Binder substitutions against the bacterial copper-sensing transcriptional repressor CsoR

Target sequence: MHITYKNNLLHRMKIARGHFDKVIRMVEADEYCLDVTQQTYAIQNALKKIDEVILEHHLKTCVKEAIISDKQVDEKVKEILEVFKRK

Starting binder sequence: SKAEERELDAVEILIDAAIYIANDIVERAEKEKESASEEEIEKIKRKSIRDLNTAFNFFMRLAAMMKFPRVRRFFKRNLRRARRKAIRAVRAL

Backbone model:
């Protein structure tokens, strides 16, 4: 499962990188500005999905272990709340 | 509003995680029962209920911090339902 998580996450990151490369080429070619912003909007959504995958994994692994061991539970609550404050 | 929609999206991730953790606790208890004496089964049940309460208290603390009342109520409702199901499963061991 950890290997599957990492591979899926890296795949999503590589796709987003390819989208950035495409946008750079569009700007170099002086493509229409609203077509460029449509692509940057798509990149924003891909990054949000990457963040969600990371958060879900953290909850199901590190937070789960803290709960089962009853250690550092308060610290994990604070960590999750900080993630939501930044959004 | 868009801010409320973002909070709801986050809450759905949190609900899924709470259910996942509760299921893991119940499944561990089911496996431990397979090789346990009757006395040990009661100890497994007590520990599992304690772990479930710790887990759902964690998520209830997050629910109390939600900004939008409608999202907060939705989150709490789903947590209470999931907790009842998990507690019932442990008691049935």
């Amino acid at each position: 499962m950890h290997i599957t998580y990492k591979n899926n996450l890296l795949h999503r990151m590589k796709i987003a990188r390819g989208h950035f490369d495409k946008v750079i080429r569009m700007v170099e070619a002086d493509e229409y500005c609203l077509d460029v912003t449509q692509q940057t909007y798509a990149i924003q959504n891909a990054l949000k999905k990457i963040d969600e995958v990371i958060l879900e994994h953290h909850l199901k692994t590190c937070v789960k272990e803290a709960i089962i061991s009853d250690k550092q539970v308060d610290e994990k609550v604070k960590e999750i709340l900080e993630v939501f404050k930044r959004k | 509003s868009k801010a409320e929609e973002r909070e709801l999206d986050a809450v759905e991730i949190l609900i899924d995680a709470a259910i996942y953790i509760a299921n893991d606790i119940v499944e561990r208890a089911e496996k431990e029962k397979e090789s346990a004496s009757e006395e040990e089964i009661e100890k497994i049940k007590r520990k599992s209920i304690r772990d479930l309460n710790t887990a759902f208290n964690f998520f209830m603390r997050l629910a109390a911090m939600m900004k939008f009342p409608r999202v907060r109520r939705f989150f709490k409702r789903n947590l209470r339902r999931a907790r009842r199901k998990a507690i019932r499963a442990v008691r049935a061991l």

All structures and outcomes here are computed predictions, and none has been checked by experiment.

Round 1. Problem: Met65, on the binder's second helix, rests against target Leu81. Is arginine in place of Met65 positive, negative or neutral for predicted affinity? Solution: Positive, most likely, and this variant becomes the working design. Arg65 still lies against Leu81, presumably through the hydrocarbon part of its side chain, so the contacts alone do not explain the gain.

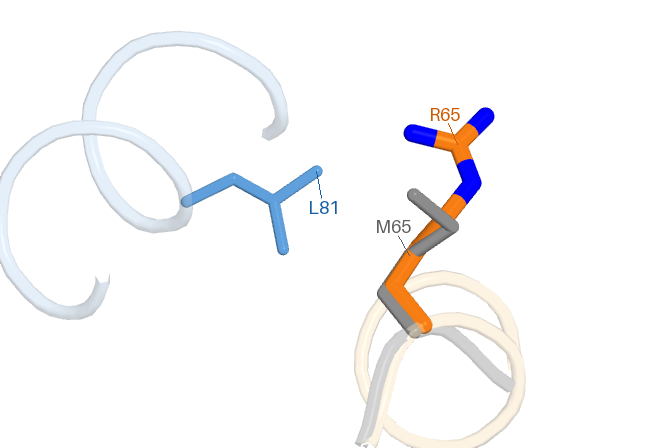
Arginine (orange) in place of binder Met65 (gray), with target Leu81 (blue). Here and below, any dashes link polar atoms that lie close in one sampled model; some don't hold up in repeat predictions, and the text doesn't count them.

Round 2. Problem: Phe58, on the binder's second helix, sits among target Val63, Ile67, Lys76 and Val77. With lysine in place of Phe58, does binding go down? Solution: Yes, it is predicted to fall sharply, and Phe58 stays. The variant has no reliable bound arrangement. A flexible, charged side chain is probably a poor substitute for an aromatic ring on this largely nonpolar patch.

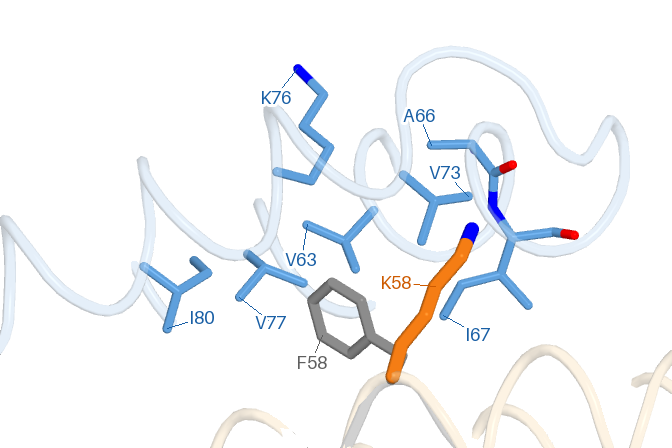
Lysine in place of binder Phe58, overlaid on the earlier design's pose, with target residues including Val63, Ile67, Lys76 and Val77.

Round 3. Problem: Asp51, on the binder's second helix, only grazes target Ile67 and Ile68. What happens to binding with isoleucine in place of Asp51? Solution: It is predicted to go up, and Ile51 joins the working design. The new side chain settles against target Ile68, as does binder Arg28, while binder Thr54 eases away from target Ile67. An uncharged residue probably suits these nonpolar neighbors better than a carboxylate does.

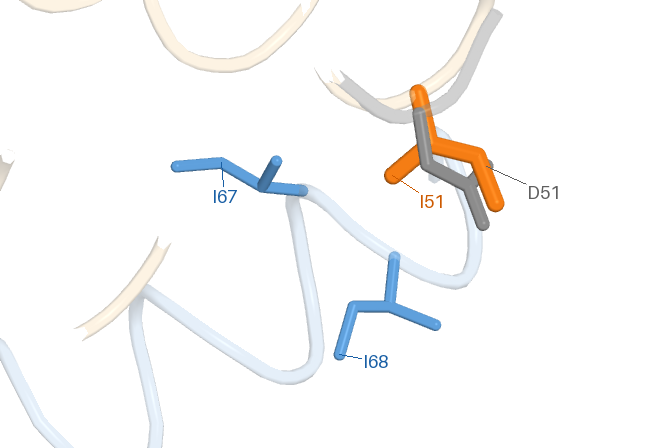
Isoleucine in place of binder Asp51, with target Ile67 and Ile68.

Round 4. Problem: Asp24, on the binder's first helix, lies against target Lys64 and forms a salt bridge with it. Suppose we put tyrosine in place of Asp24. Would that be an upgrade for binding? Solution: No, a large predicted downgrade, so Asp24 remains. The binder cannot be placed on the target with confidence. Likely causes are the loss of the charge that pairs with the lysine and the added bulk of the ring.

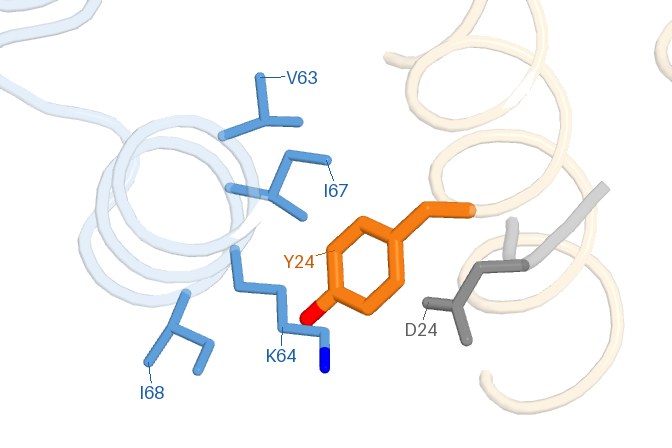
Tyrosine in place of binder Asp24, with target Val63, Lys64, Ile67 and Ile68.

Round 5. Problem: Ile13, on the binder's first helix, leans on target Glu52. Rate asparagine in place of Ile13 as positive, negative or neutral for affinity. Solution: Strongly negative in the prediction, and the working design keeps Ile13. No dependable complex emerges. The site may need the full nonpolar bulk of isoleucine, which can lie along a glutamate's carbon stem.

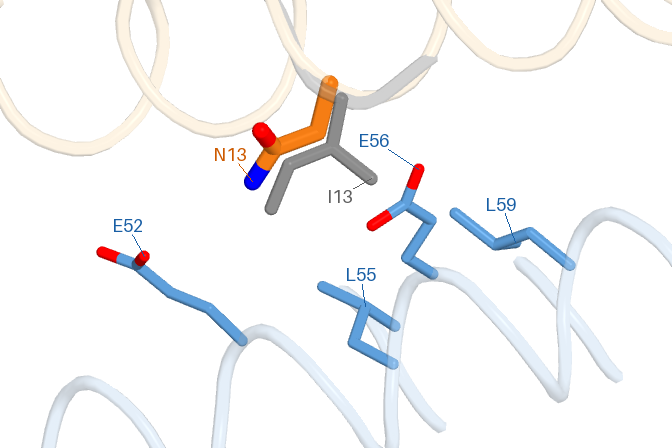
Asparagine in place of binder Ile13, with target Glu52, Leu55, Glu56 and Leu59.

Round 6. Problem: Phe59, on the binder's second helix, brushes target Ile67. Does binding drop with glutamine in place of Phe59? Solution: No, it is expected to stay about level, and the substitution is not carried forward. Gln59 makes no consistent contact with the target. The ring probably adds little to the interface in the first place.

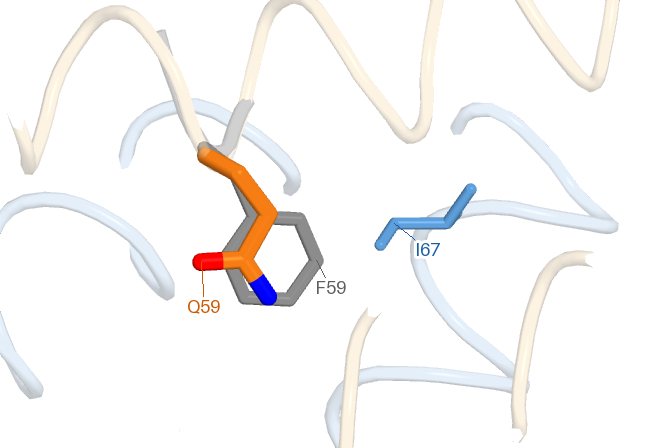
Glutamine in place of binder Phe59, with target Ile67.

Round 7. Problem: Asp9, on the binder's first helix, has no lasting contact with the target. What happens to binding with arginine in place of Asp9? Solution: Predicted binding rises, and Arg9 enters the working design. It reaches target Glu52 and forms a salt bridge, while binder Met66 gains contact with target Phe84. These additions seem to outweigh the nearby like charge of target Lys49.

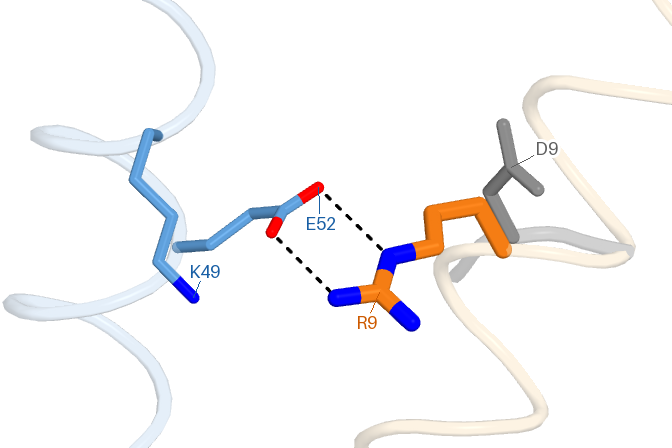
Arginine in place of binder Asp9, with target Lys49 and Glu52.

Round 8. Problem: On the binder's second helix, Leu62 nestles against target Val77, Ile80 and Leu81, and Arg65 also meets that leucine. Suppose we put lysine in place of Leu62 and histidine in place of Arg65. Is that an upgrade? Solution: No, a severe downgrade in modelled binding, and neither is kept. The binder's position becomes uncertain. Burying lysine's charge among nonpolar residues is a plausible cause, but the two effects cannot be separated.

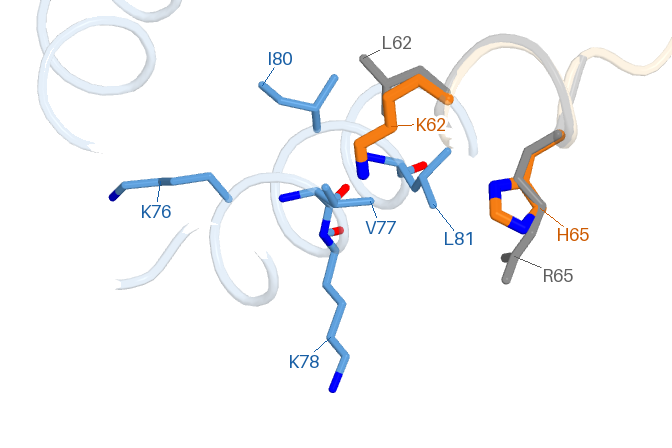
Lysine and histidine in place of binder Leu62 and Arg65, overlaid on the earlier design's pose, with target residues including Val77, Ile80 and Leu81.

Round 9. Problem: Ala17, on the binder's first helix, touches target Leu59. Is leucine in place of Ala17 positive, negative or neutral for predicted affinity? Solution: Very negative, most likely, so Ala17 stays. No convincing bound structure results. The helix probably runs so close to the target here that a methyl group fits and a leucine does not.

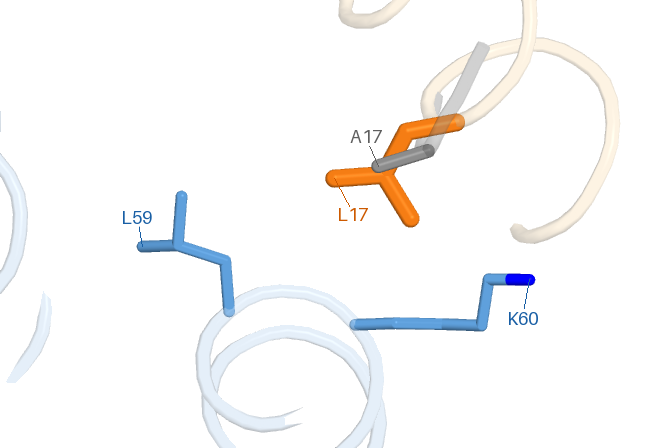
Leucine in place of binder Ala17, with target Leu59 and Lys60.

Round 10. Problem: Arg28, on the binder's first helix, forms a salt bridge with target Glu65, touches Ile68 and lies near the like-charged Lys64. Binder Arg61, on the second helix, pairs with target Asp74 and rests on Val77. Does binding go down with valine in place of Arg28 and phenylalanine in place of Arg61? Solution: Yes, it is predicted to drop steeply, and both arginines stay. No trustworthy placement is found. Neither replacement can form a salt bridge, which may explain the loss, although this round cannot divide it between them.

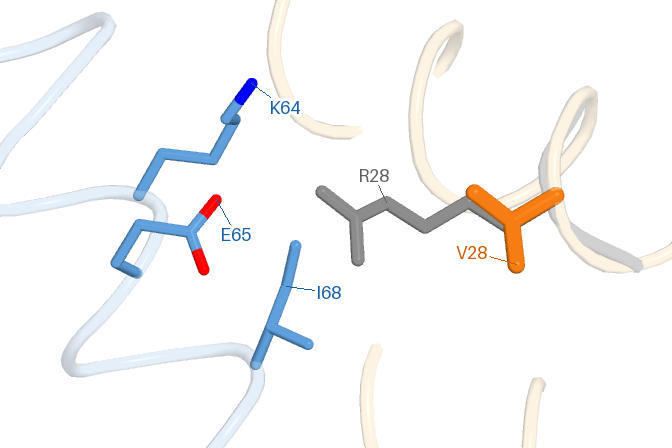
Valine in place of binder Arg28, overlaid on the earlier design's pose, with target Lys64, Glu65 and Ile68.

Round 11. Problem: Binder Arg28 meets target Glu65 and Ile68, while Ala55, on the binder's second helix, touches target Ile67. What happens with tryptophan in place of Arg28 and isoleucine in place of Ala55? Solution: Computed binding falls a long way, and the working design is unchanged. The complex is too uncertain to show contacts. A lost salt bridge, crowding by bulkier side chains, or both could be responsible.

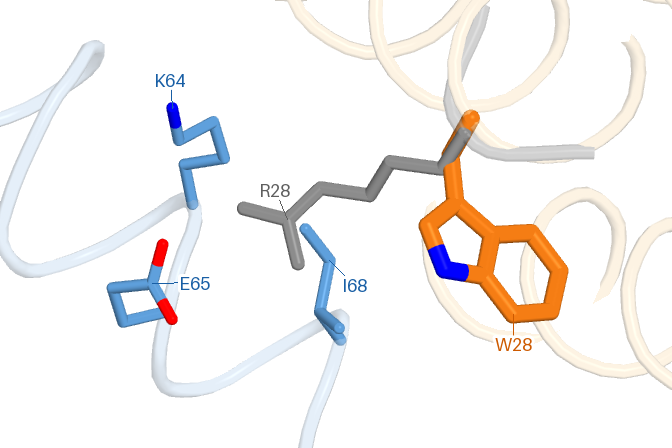
Tryptophan in place of binder Arg28, overlaid on the earlier design's pose, with target Lys64, Glu65 and Ile68.

Round 12. Problem: Binder Leu62 sits against target Val77, Ile80 and Leu81. Would methionine in place of Leu62 be an upgrade for binding? Solution: No, a predicted downgrade, and Leu62 is retained. Met62 touches the same residues, so no lost contact explains the result. Branched leucine may simply fit this nonpolar surface more snugly than flexible methionine.

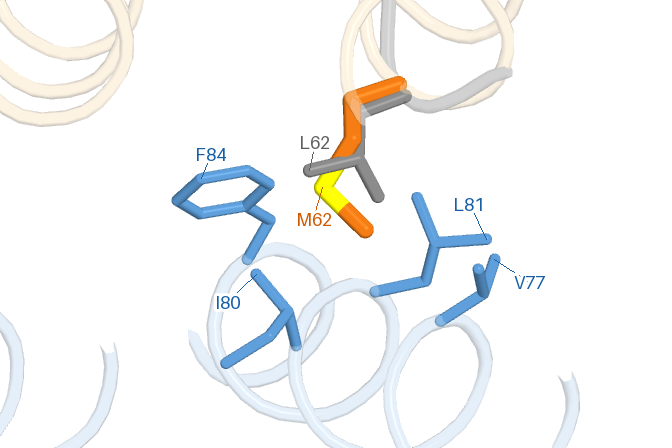
Methionine in place of binder Leu62, with target Val77, Ile80, Leu81 and Phe84.

Round 13. Problem: Binder Ile13 lies against target Glu52. Rate valine in place of Ile13 as positive, negative or neutral for affinity. Solution: The prediction is strongly negative, and Ile13 stays. The variant has no clear seat on the target. Since nonpolar valine and polar asparagine both fare badly, isoleucine's reach and shape probably matter as well as its hydrophobicity.

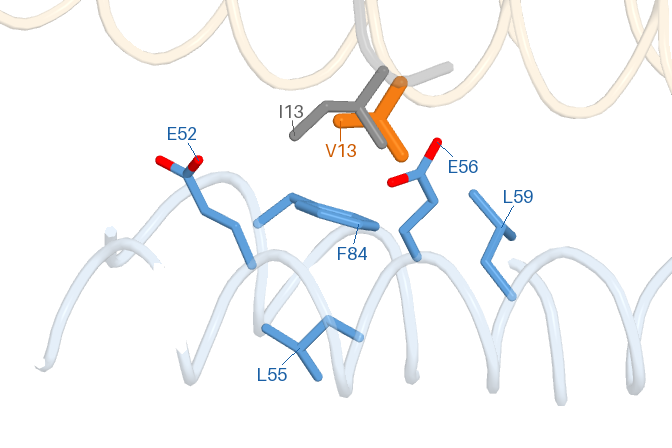
Valine in place of binder Ile13, with target Glu52, Leu55, Glu56, Leu59 and Phe84.

Round 14. Problem: Binder Arg28 pairs with target Glu65 and rests on Ile68. Does binding fall with tyrosine in place of Arg28 as the only substitution? Solution: Yes, a large fall is predicted, so Arg28 remains. The bound arrangement is unresolved. Like valine and tryptophan, tyrosine offers the glutamate no positive charge, which suggests that this salt bridge matters.

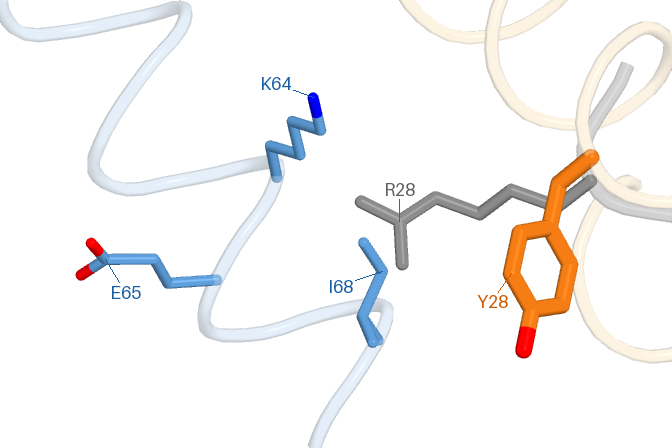
Tyrosine in place of binder Arg28, with target Lys64, Glu65 and Ile68.

Round 15. Problem: Binder Asp24 forms a salt bridge with target Lys64. What happens to binding with arginine in place of Asp24? Solution: It is expected to weaken greatly, and Asp24 is kept. No reliable complex is predicted. Arginine probably turns attraction into repulsion, and together with the tyrosine result this points to a need for negative charge here.

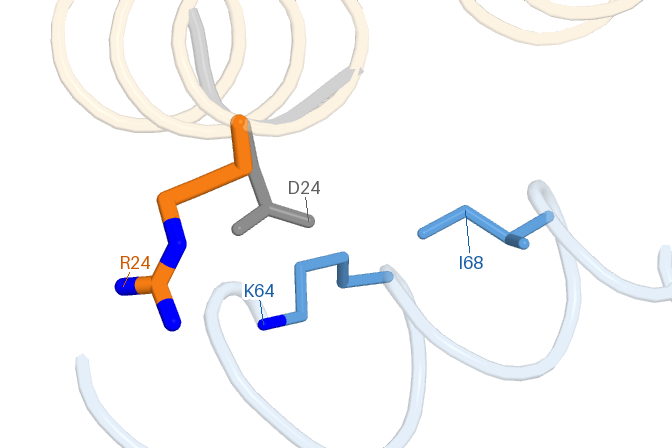
Arginine in place of binder Asp24, overlaid on the earlier design's pose, with target Lys64 and Ile68.

Round 16. Problem: Binder Phe58 contacts target Val63, Ile67, Lys76 and Val77. Suppose we put glutamate in place of Phe58. Would binding improve? Solution: No, it is a major predicted downgrade, and Phe58 stays. The binder's placement is again in doubt. Both charges fare poorly here, so the patch appears to need a large nonpolar partner, despite the target lysine nearby.

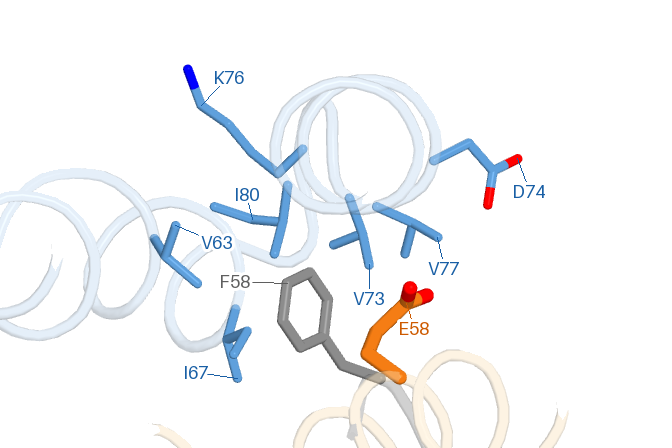
Glutamate in place of binder Phe58, overlaid on the earlier design's pose, with target residues including Val63, Ile67, Lys76 and Val77.

Round 17. Problem: On the binder's second helix, Ile51 rests on target Ile68, and Thr54 just skims target Ile67 and Asp70. Rate threonine in place of Ile51, together with arginine in place of Thr54, for predicted affinity. Solution: Positive, most likely, and both join the working design. Thr51 keeps the contact with Ile68. Arg54 lies against Asp70, forms a salt bridge with it and hydrogen-bonds to the target backbone at Ile67 and Ile68, while binder Ala55 loses its contact with Ile67. The new polar bonds are a plausible reason, but neither substitution is tested alone.

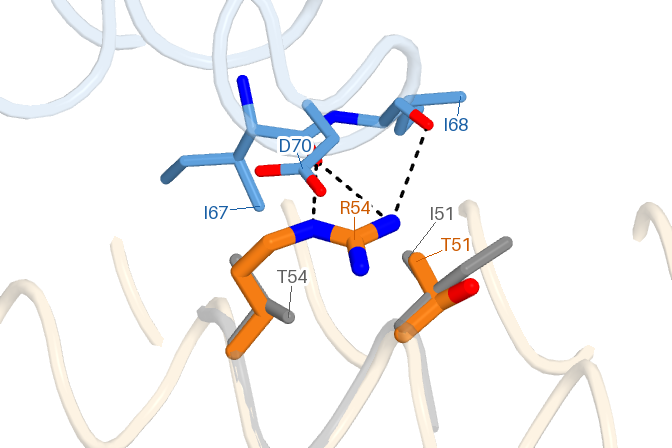
Threonine and arginine in place of binder Ile51 and Thr54, with target Ile67, Ile68 and Asp70.

The best design overall carries Arg9, Thr51, Arg54 and Arg65. Its interface is modelled with confidence, and it is predicted to bind far better than the starting binder.

Final binder sequence: SKAEERELRAVEILIDAAIYIANDIVERAEKEKESASEEEIEKIKRKSIRTLNRAFNFFMRLAARMKFPRVRRFFKRNLRRARRKAIRAVRAL

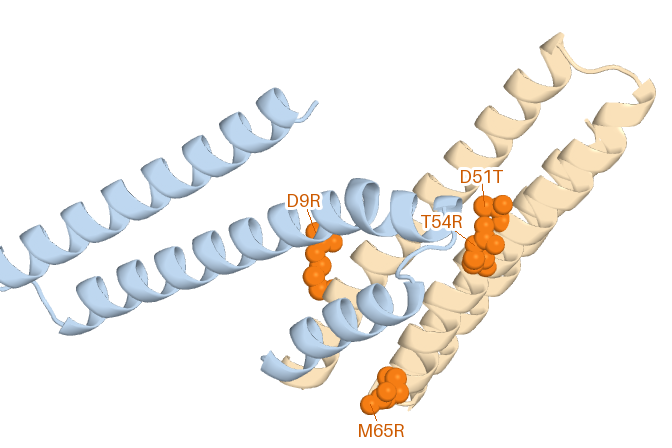
The whole final complex, with the target pale blue, the binder pale orange and the side chains that differ from the start as orange spheres.

Against CsoR, the predictions favor a closely fitted nonpolar center. On the binder's second helix, this means phenylalanine at 58 against target Val63, Ile67, Lys76 and Val77, and leucine at 62 against target Ile80 and Leu81. On the first helix, it means isoleucine at 13 beside target Glu52 and a small alanine at 17 against target Leu59.

Around that center, they favor complementary charges: binder Arg9 for target Glu52, Asp24 for target Lys64 and Arg28 for target Glu65. Binder Arg54 and Arg61 pair with target Asp70 and Asp74, though each is varied only alongside another position. Binder position 51 appears to suit an uncharged residue beside target Ile68, and arginine is preferred to methionine at 65.

The predictions argue against placing a charge at binder position 58, and probably at 62, where even methionine loses ground. They also argue against shortening Ile13, enlarging Ala17 or giving up the salt bridges of Asp24 and Arg28.